# Mutating a nanobody against 16 kDa phloem protein 1

The starting design was a nanobody whose three complementarity-determining regions (CDRs) lay across strands and a neighboring loop of 16 kDa phloem protein 1 from Brassicaceae. All structures and binding outcomes were computed, and none was tested experimentally.

Target, possibly a single domain of the protein: MAVGILEVSLISGKGLKRSDFLGKIDPYVEIQYKGQTRKSSVAKEDGGRNPTWNDKLKWRAEFPGSGADYKLIVKVMDHDTFSSDDFIGEATVHVKELLEMGVEKGTAELRPTKYNIVDSDLSFVGELLIGVSYSLLQDRGMDGEQFGGWKHSQVD

Starting design: QVQLVESGGGLVQAGGSLRLSCAASGLTFSDYANGWFRQAPGKEREFVAAILPSGNTYYADSVKGRFTISRDNSKNTQYLQMNSLKPEDTAVYYCAAVDESGSGYGGRYAYWGQGTQVTVSS

Computed backbone of the complex, before any changes:
């Protein structure tokens, strides 16, 4: 078992929309990896359809980890101050090969790539530009086990 | 090369049940947004059900409570269990896999099966 840092660079979105909704959206992204969720900032520019976040989100990643599922579930949400936030769409980023290479070579990355966002009826509702990197921790000590806290998440 | 192969269609009496299967080669279903669509003669193709990589499922209002989409990752196969069938469910049913991975321009990249006929007699 190896331990490292999985870092997502959430750069931007393009063409985001809520199905059958023409008003402004305030998009942010929730990313889940193995049951742990991180949130981006909320974007408000240009009605929110073409946001720029430039956020970095981090997880402690074990490889082999629990279970066989090594994917980032990326949900785009529309923030509402006074009611429940609305789902815009979902994308998936597969990281198993990245982790395999990162453990073998100490680091690995997926360069920023466009990912399609799908709604509940499989319609495309925009795209995200996302990069991913992995850095193996040099010491297998216990000091990285609390990366879920604010001190270790390093969200920019 | 991606190939989606449907099976399980046929003729059934109203109130009956069918289970459609869609086996994939050349892709892994759990990595895609998957679903079923149907097209009756003279009508536009319509959405029936979806299962996303998150595992969340969604249904058209006309089938909600009667149809269940599922996926068996060990067999790389998705299923549509259709219960309480009605004559208006008569259509060709297509399975689909939607490619969310880095294709560049956000175009619609979907793989389709060739379809399987479901006929519900009154």
């Amino acid at each position: 078992m190896a331990v490292g840092i999985l870092e997502v660079s959430l750069i931007s979105g393009k063409g985001l929309k809520r199905s059958d909704f023409l008003g402004k959206i305030d998009p942010y992204v929730e990313i889940q990896y193995k049951g742990q969720t991180r949130k981006s900032s909320v974007a408000k520019e240009d009605g929110g359809r073409n946001p720029t976040w430039n956020d970095k989100l981090k997880w402690r990643a074990e490889f082999p980890g629990s279970g066989a599922d090594y994917k980032l579930i990326v949900k785009v949400m529309d923030h509402d101050t006074f009611s429940s936030d609305d789902f815009i769409g979902e994308a998936t980023v597969h990281v198993k090969e990245l982790l395999e290479m990162g453990v073998e070579k100490g680091t690995a990355e997926l360069r920023p790539t466009k990912y399609n966002i799908v709604d509940s009826d499989l319609s495309f509702v925009g795209e995200l530009l996302i990069g991913v990197s992995y850095s193996l921790l040099q010491d297998r000590g216990m000091d990285g086990e609390q990366f879920g806290g604010w001190k270790h998440s390093q969200v920019d | 090369q991606v190939q989606l192969v449907e099976s399980g269609g046929g003729l059934v009496q109203a109130g009956g049940s069918l289970r459609l299967s869609c086996a994939a080669s050349g892709l892994t279903f759990s990595d895609y947004a998957n679903g079923w669509f149907r097209q009756a003669p003279g009508k536009e193709r319509e959405f029936v059900a979806a299962i996303l990589p998150s595992g969340n499922t969604y249904y058209a209002d006309s089938v909600k409570g009667r149809f269940t989409i599922s996926r068996d990752n060990s067999k790389n196969t998705q299923y549509l269990q259709m219960n309480s069938l009605k004559p208006e469910d008569t259509a060709v049913y297509y399975c689909a896999a939607v490619d969310e991975s880095g294709s560049g321009y956000g175009g619609r990249y979907a793989y389709w099966g060739q379809g399987t006929q479901v006929t519900v007699s009154s």

Residues are numbered sequentially along each chain, without an antibody numbering scheme. CDR1 met the target's Lys71 and His94, while CDR2 reached Glu90, Thr92 and Ser120. The target's loop residues Asp121, Leu122 and Phe124 lay against the binder's framework, CDR2 and CDR3, and CDR3 also hydrogen-bonded to Thr92 and Asn116. Each mutation was made in the binder, on the running best of the time.

## Trial 1. Tyrosine 58 to threonine

Swapping tyrosine 58 for threonine was predicted to leave a much weaker binder. In CDR2, Tyr58 had rested against the target's Ser120, and the variant found no reliable binding pose. A short threonine probably could not replace the ring's broad surface.

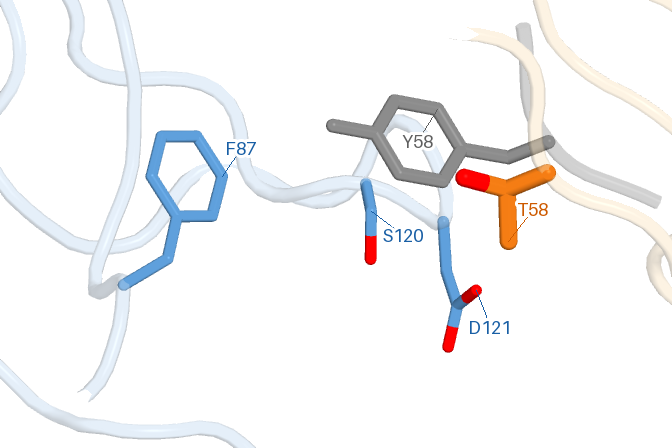
Tyrosine 58 to threonine beside the target's Phe87, Ser120 and Asp121, with the old side chain gray, the new one orange and target residues blue. The close-ups each come from a single predicted structure, whose polar contacts are dashed; the discussion ignores those that don't recur across predictions.

## Trial 2. Serine 54 to asparagine

The serine 54 to asparagine variant engaged the target far less strongly than the running best in the prediction. Ser54, in CDR2, had hydrogen-bonded to the target's Glu90. Asparagine can also donate hydrogen bonds, but no dependable complex emerged, suggesting that size and geometry mattered as well as polarity.

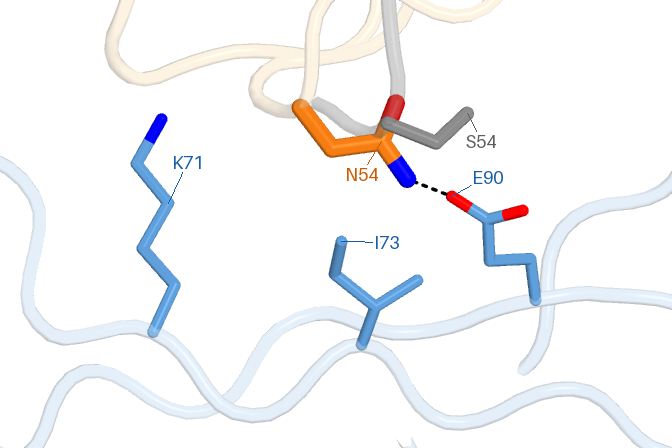
Serine 54 to asparagine, with the target's Lys71, Ile73 and Glu90.

## Trial 3. Serine 54 to phenylalanine

For serine 54 to phenylalanine, predicted binding was greatly weakened. The bulky ring offered no hydroxyl for the target's Glu90, and the binder's placement was again uncertain. Both replacements were larger than serine, consistent with a site suited to a small hydrogen-bond donor.

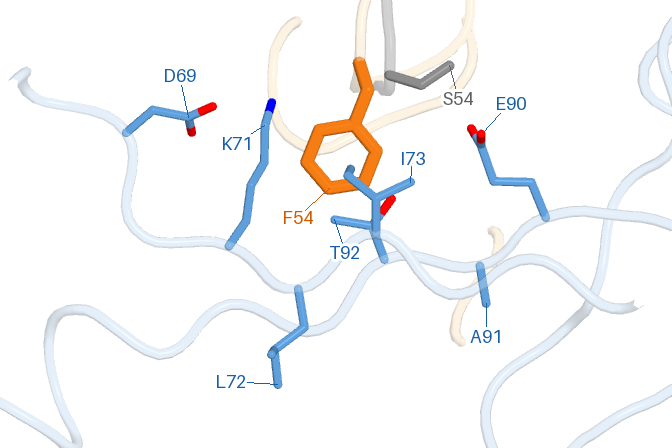
Serine 54 to phenylalanine, laid onto the earlier design's pose near the target's Lys71, Ile73, Glu90 and Thr92.

## Trial 4. Tyrosine 109 to tryptophan

Changing tyrosine 109 to tryptophan shifted modeled binding sharply for the worse. Tyr109, in CDR3, had only grazed the target's Asn116 and Phe124, yet the variant had no convincing pose. Such slight contacts did not explain the loss, although the larger ring may have disturbed CDR3.

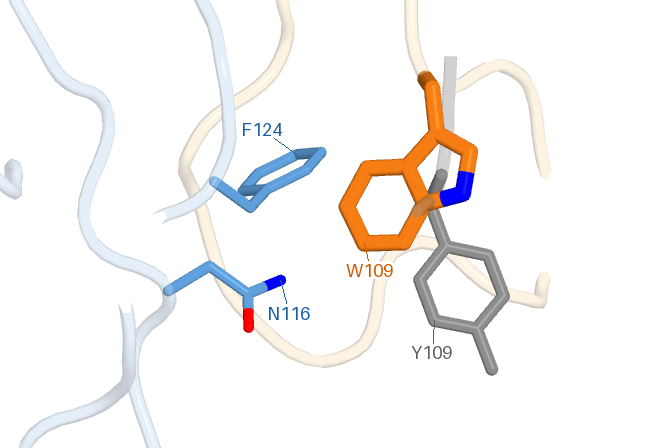
Tyrosine 109 to tryptophan, with the target's Asn116 and Phe124.

## Trial 5. Glycine 102 to histidine

With glycine 102 changed to histidine, the binder was essentially unchanged in predicted binding. This CDR3 glycine had brushed the target's Lys114 and Tyr115, and histidine added only a glancing contact with Thr113. Gly102 was retained.

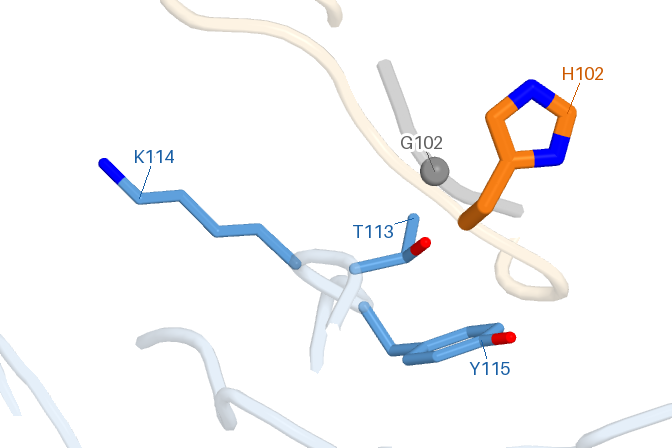
Glycine 102 to histidine, with the target's Thr113, Lys114 and Tyr115.

## Trial 6. Leucine 52 to phenylalanine

Leucine 52 to phenylalanine was computed to be favorable for binding. Leu52, in CDR2, had packed against the target's Glu90, whereas phenylalanine also reached Val118, Ser120 and Leu122. The broader ring probably covered this partly hydrophobic patch more completely. The variant became the running best.

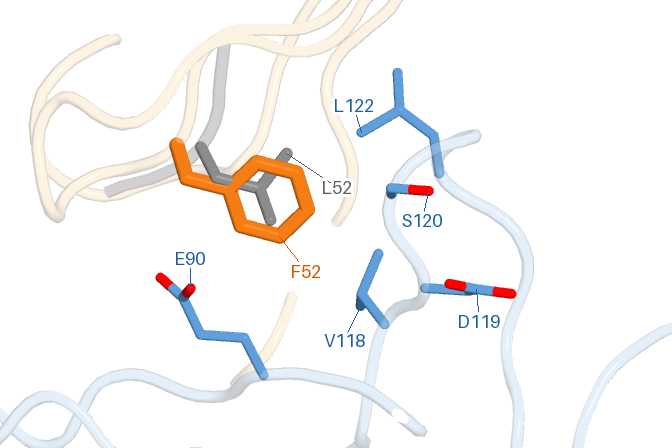
Leucine 52 to phenylalanine, with the target's Glu90, Val118, Ser120 and Leu122.

## Trial 7. Serine 103 to threonine

Replacing serine 103 with threonine was expected to leave an about equally good binder. Ser103, in CDR3, had lightly touched the target's Thr113 and Lys114, and threonine made no consistent contact. Its extra methyl group apparently found no partner, and serine stayed.

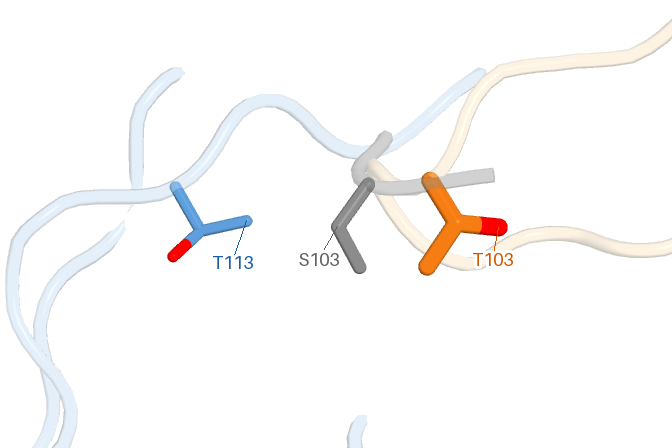
Serine 103 to threonine, with the target's Thr113.

## Trial 8. Valine 98 to isoleucine

The valine 98 to isoleucine variant was predicted to bind about as strongly as the running best. Val98, in CDR3, had nestled against the target's Val118, Leu122 and Phe124, and isoleucine kept only the latter two. Either branched side chain seemed to suit this hydrophobic patch, and valine was kept.

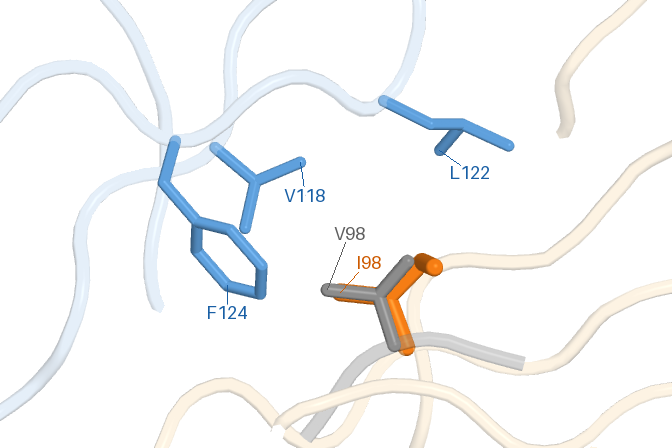
Valine 98 to isoleucine, with the target's Val118, Leu122 and Phe124.

## Trial 9. Tyrosine 109 to serine

For tyrosine 109 to serine, modeled binding was about the same. Tyr109 by now packed against the target's Asn116 and Phe124, while serine merely skimmed Phe124. Together with the earlier tryptophan variant, this suggested that the ring was dispensable but extra bulk was harmful. Tyrosine remained.

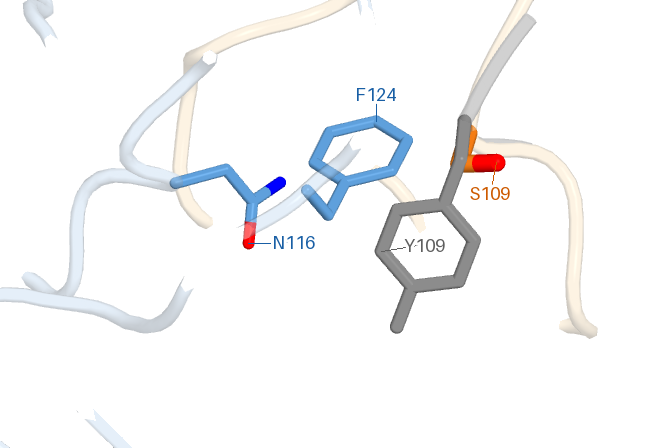
Tyrosine 109 to serine, with the target's Asn116 and Phe124.

## Trial 10. Alanine 33 to lysine

Alanine 33 to lysine shifted predicted binding steeply downward. Ala33, in CDR1, had hardly met the target's Leu122. Lysine packed against Glu90, Val118 and Leu122 and hydrogen-bonded to the Glu90 backbone, without forming a salt bridge. However, the binder's Phe52 lost Val118, Ser54 lost its bond to Glu90, and Asp99 lost a backbone bond to Asn116. The long, charged side chain probably displaced better interactions.

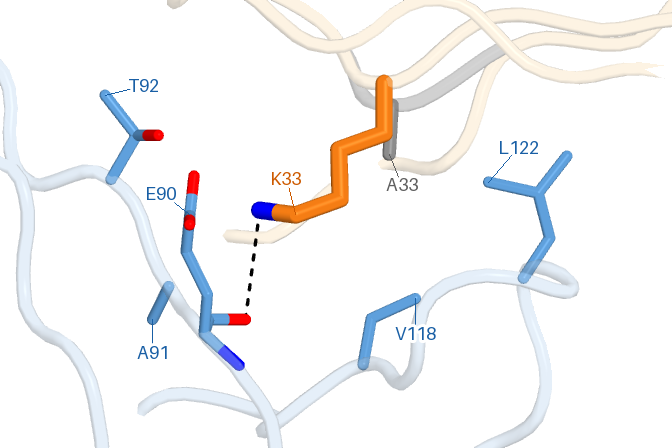
Alanine 33 to lysine, with the target's Glu90, Val118 and Leu122.

## Trial 11. Tyrosine 58 to isoleucine

Carrying tyrosine 58 to isoleucine, the binder was severely impaired in computed binding. Without the ring against the target's Ser120, no trustworthy pose was found. As with threonine, a short branched side chain appeared unable to stand in for tyrosine, even when fully hydrophobic.

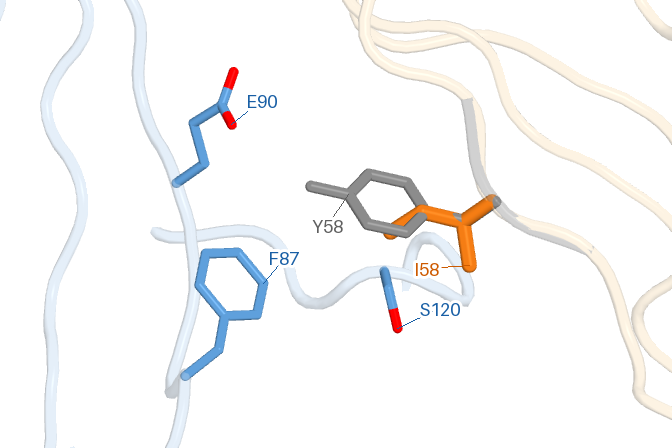
Tyrosine 58 to isoleucine, laid onto the earlier design's pose near the target's Phe87, Glu90 and Ser120.

## Trial 12. Phenylalanine 52 to tyrosine

Phenylalanine 52 to tyrosine was predicted to be strongly unfavorable. Tyrosine kept the ring's packing partners and added a hydrogen bond to the backbone of the target's Asp119, while the binder's Asp31 gained a salt bridge with Lys71. In CDR3, however, Asp99 and Glu100 lost their backbone bonds to the target's Asn116. Accommodating the hydroxyl may have shifted the binder at CDR3's expense, and Phe52 stayed.

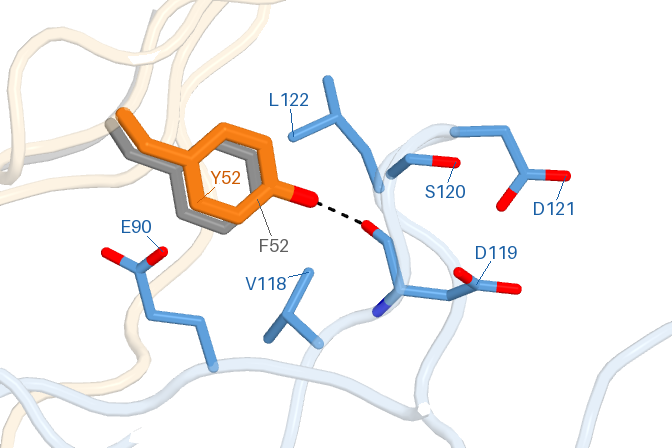
Phenylalanine 52 to tyrosine, with the target's Glu90, Val118, Asp119, Ser120 and Leu122.

## Trial 13. Alanine 50 to isoleucine

Swapping alanine 50 for isoleucine was expected to leave a far weaker binder. Ala50, in CDR2, had sat against the target's Leu122, and the variant could not be placed with confidence. The binder's Phe37, Phe52 and Val98 also surrounded that leucine, so a larger side chain probably crowded its pocket.

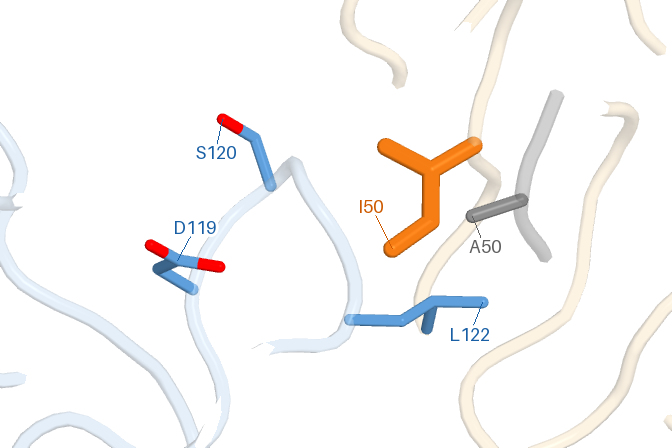
Alanine 50 to isoleucine, with the target's Asp119, Ser120 and Leu122.

## Trial 14. Glycine 102 to glutamate

The glycine 102 to glutamate variant engaged the target about as strongly as the running best in the prediction. Gly102 by then shared a backbone hydrogen bond with the target's Lys114. Glutamate only brushed that lysine and formed no salt bridge despite its opposite charge. It was not adopted.

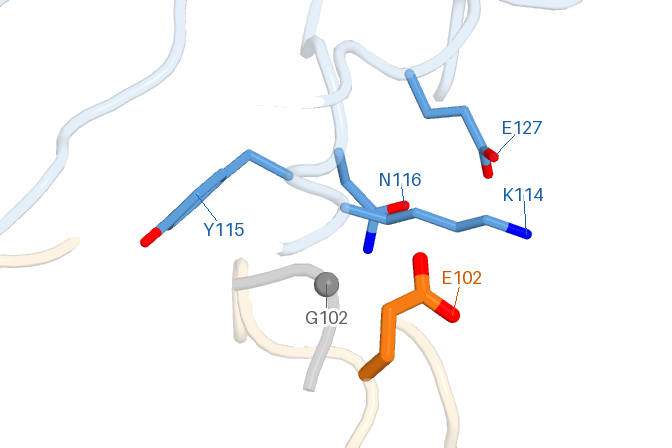
Glycine 102 to glutamate, with the target's Lys114, Tyr115, Asn116 and Glu127.

## Trial 15. Glycine 102 to alanine

For glycine 102 to alanine, predicted binding was roughly unchanged. The backbone bond to the target's Lys114 gave way to a faint contact with Asn116, and the binder's Asp99 lost its bond to Asn116. Given the histidine and glutamate results, the position seemed tolerant, and glycine remained.

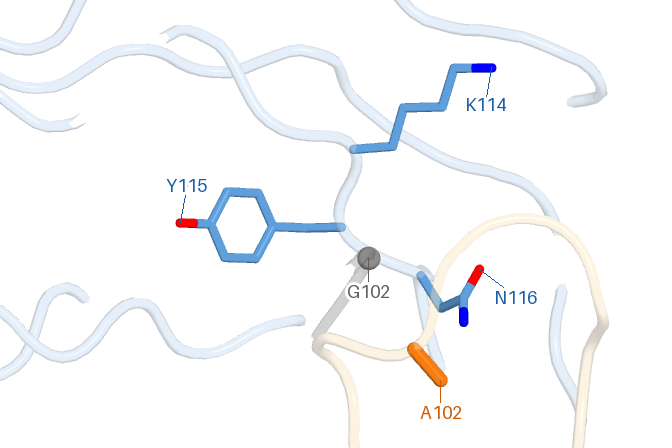
Glycine 102 to alanine, with the target's Lys114, Tyr115 and Asn116.

## Trial 16. Glutamate 100 to isoleucine

Glutamate 100 to isoleucine shifted modeled binding favorably. Glu100, in CDR3, had packed against the target's Ala91 and hydrogen-bonded to Thr92 and the Asn116 backbone. Isoleucine gave up those bonds, packed against Glu90, Ala91 and Val118, and paired its backbone with that of Thr92. A hydrophobic side chain plausibly suited this surface better than a partly buried charge near Glu90.

Elsewhere, the binder's Asp31 gained a salt bridge with Lys71 but approached the like-charged Asp69, and Ser54 gained a backbone bond to Glu90. Pro53 lost contact with Thr92, Ser54 with Ile73, and Asp99 with Asn116. This rearranged variant became the running best.

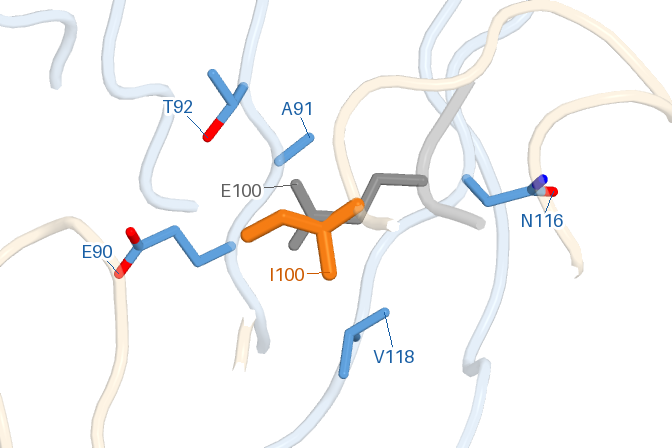
Glutamate 100 to isoleucine, with the target's Glu90, Ala91, Thr92, Asn116 and Val118.

## Trial 17. Serine 103 to threonine

Carrying serine 103 to threonine, the binder was improved in predicted binding. Ser103 had packed against the target's Tyr115, while threonine reached Thr113 and Lys114 too, and the neighboring Gly102 gained backbone hydrogen bonds to Asn116. The same mutation had been neutral in trial 7, so Ile100, the only intervening change, had probably repositioned CDR3 to let threonine pack. Thr103 was carried forward.

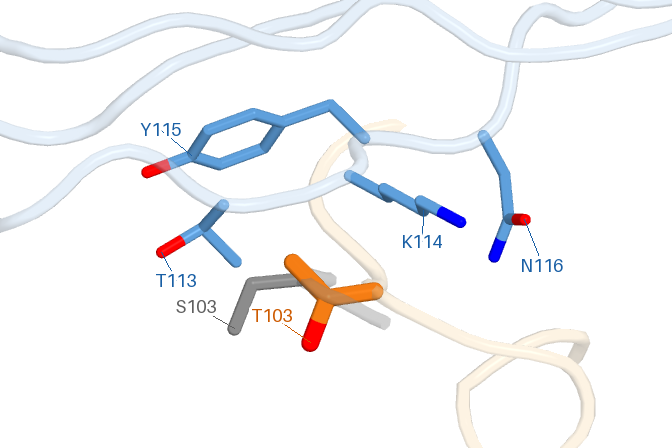
Serine 103 to threonine, with the target's Thr113, Lys114, Tyr115 and Asn116.

## The final design and the target's preferences

The best design combined leucine 52 to phenylalanine, glutamate 100 to isoleucine and serine 103 to threonine. It had a confidently modeled interface and was predicted to bind far better than the starting design.

Final design: QVQLVESGGGLVQAGGSLRLSCAASGLTFSDYANGWFRQAPGKEREFVAAIFPSGNTYYADSVKGRFTISRDNSKNTQYLQMNSLKPEDTAVYYCAAVDISGTGYGGRYAYWGQGTQVTVSS

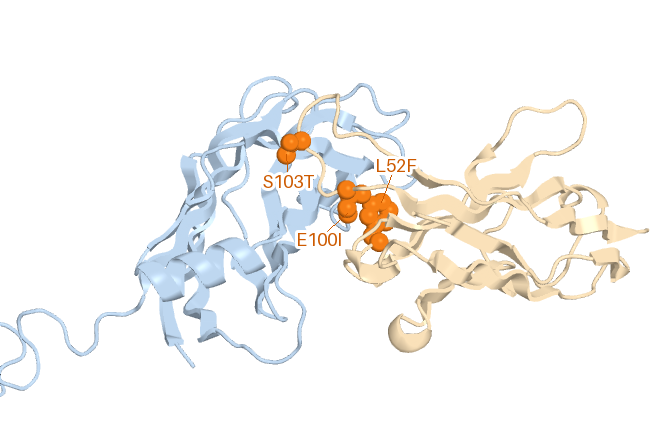
The whole final complex, with the target pale blue, the binder pale orange and the side chains that differ from the start as orange spheres.

The predictions favored close hydrophobic packing around the target's Ala91, Val118, Leu122 and Phe124. In the binder, this meant phenylalanine at 52, isoleucine at 100, and valine or isoleucine at 98, with small alanines at 33 and 50. They also favored serine at 54 for the target's Glu90, tyrosine at 58 against Phe87 and Ser120, and, once Ile100 was present, threonine at 103 against Thr113, Lys114 and Tyr115.

The changes to avoid, on these predictions, were larger side chains at 33, 50 and 54, short branched ones at 58, a ring hydroxyl at 52 and tryptophan at 109. Overall, the models favored filling the hydrophobic surface without crowding it, and an added hydrogen bond did not guarantee a gain when neighboring contacts were lost.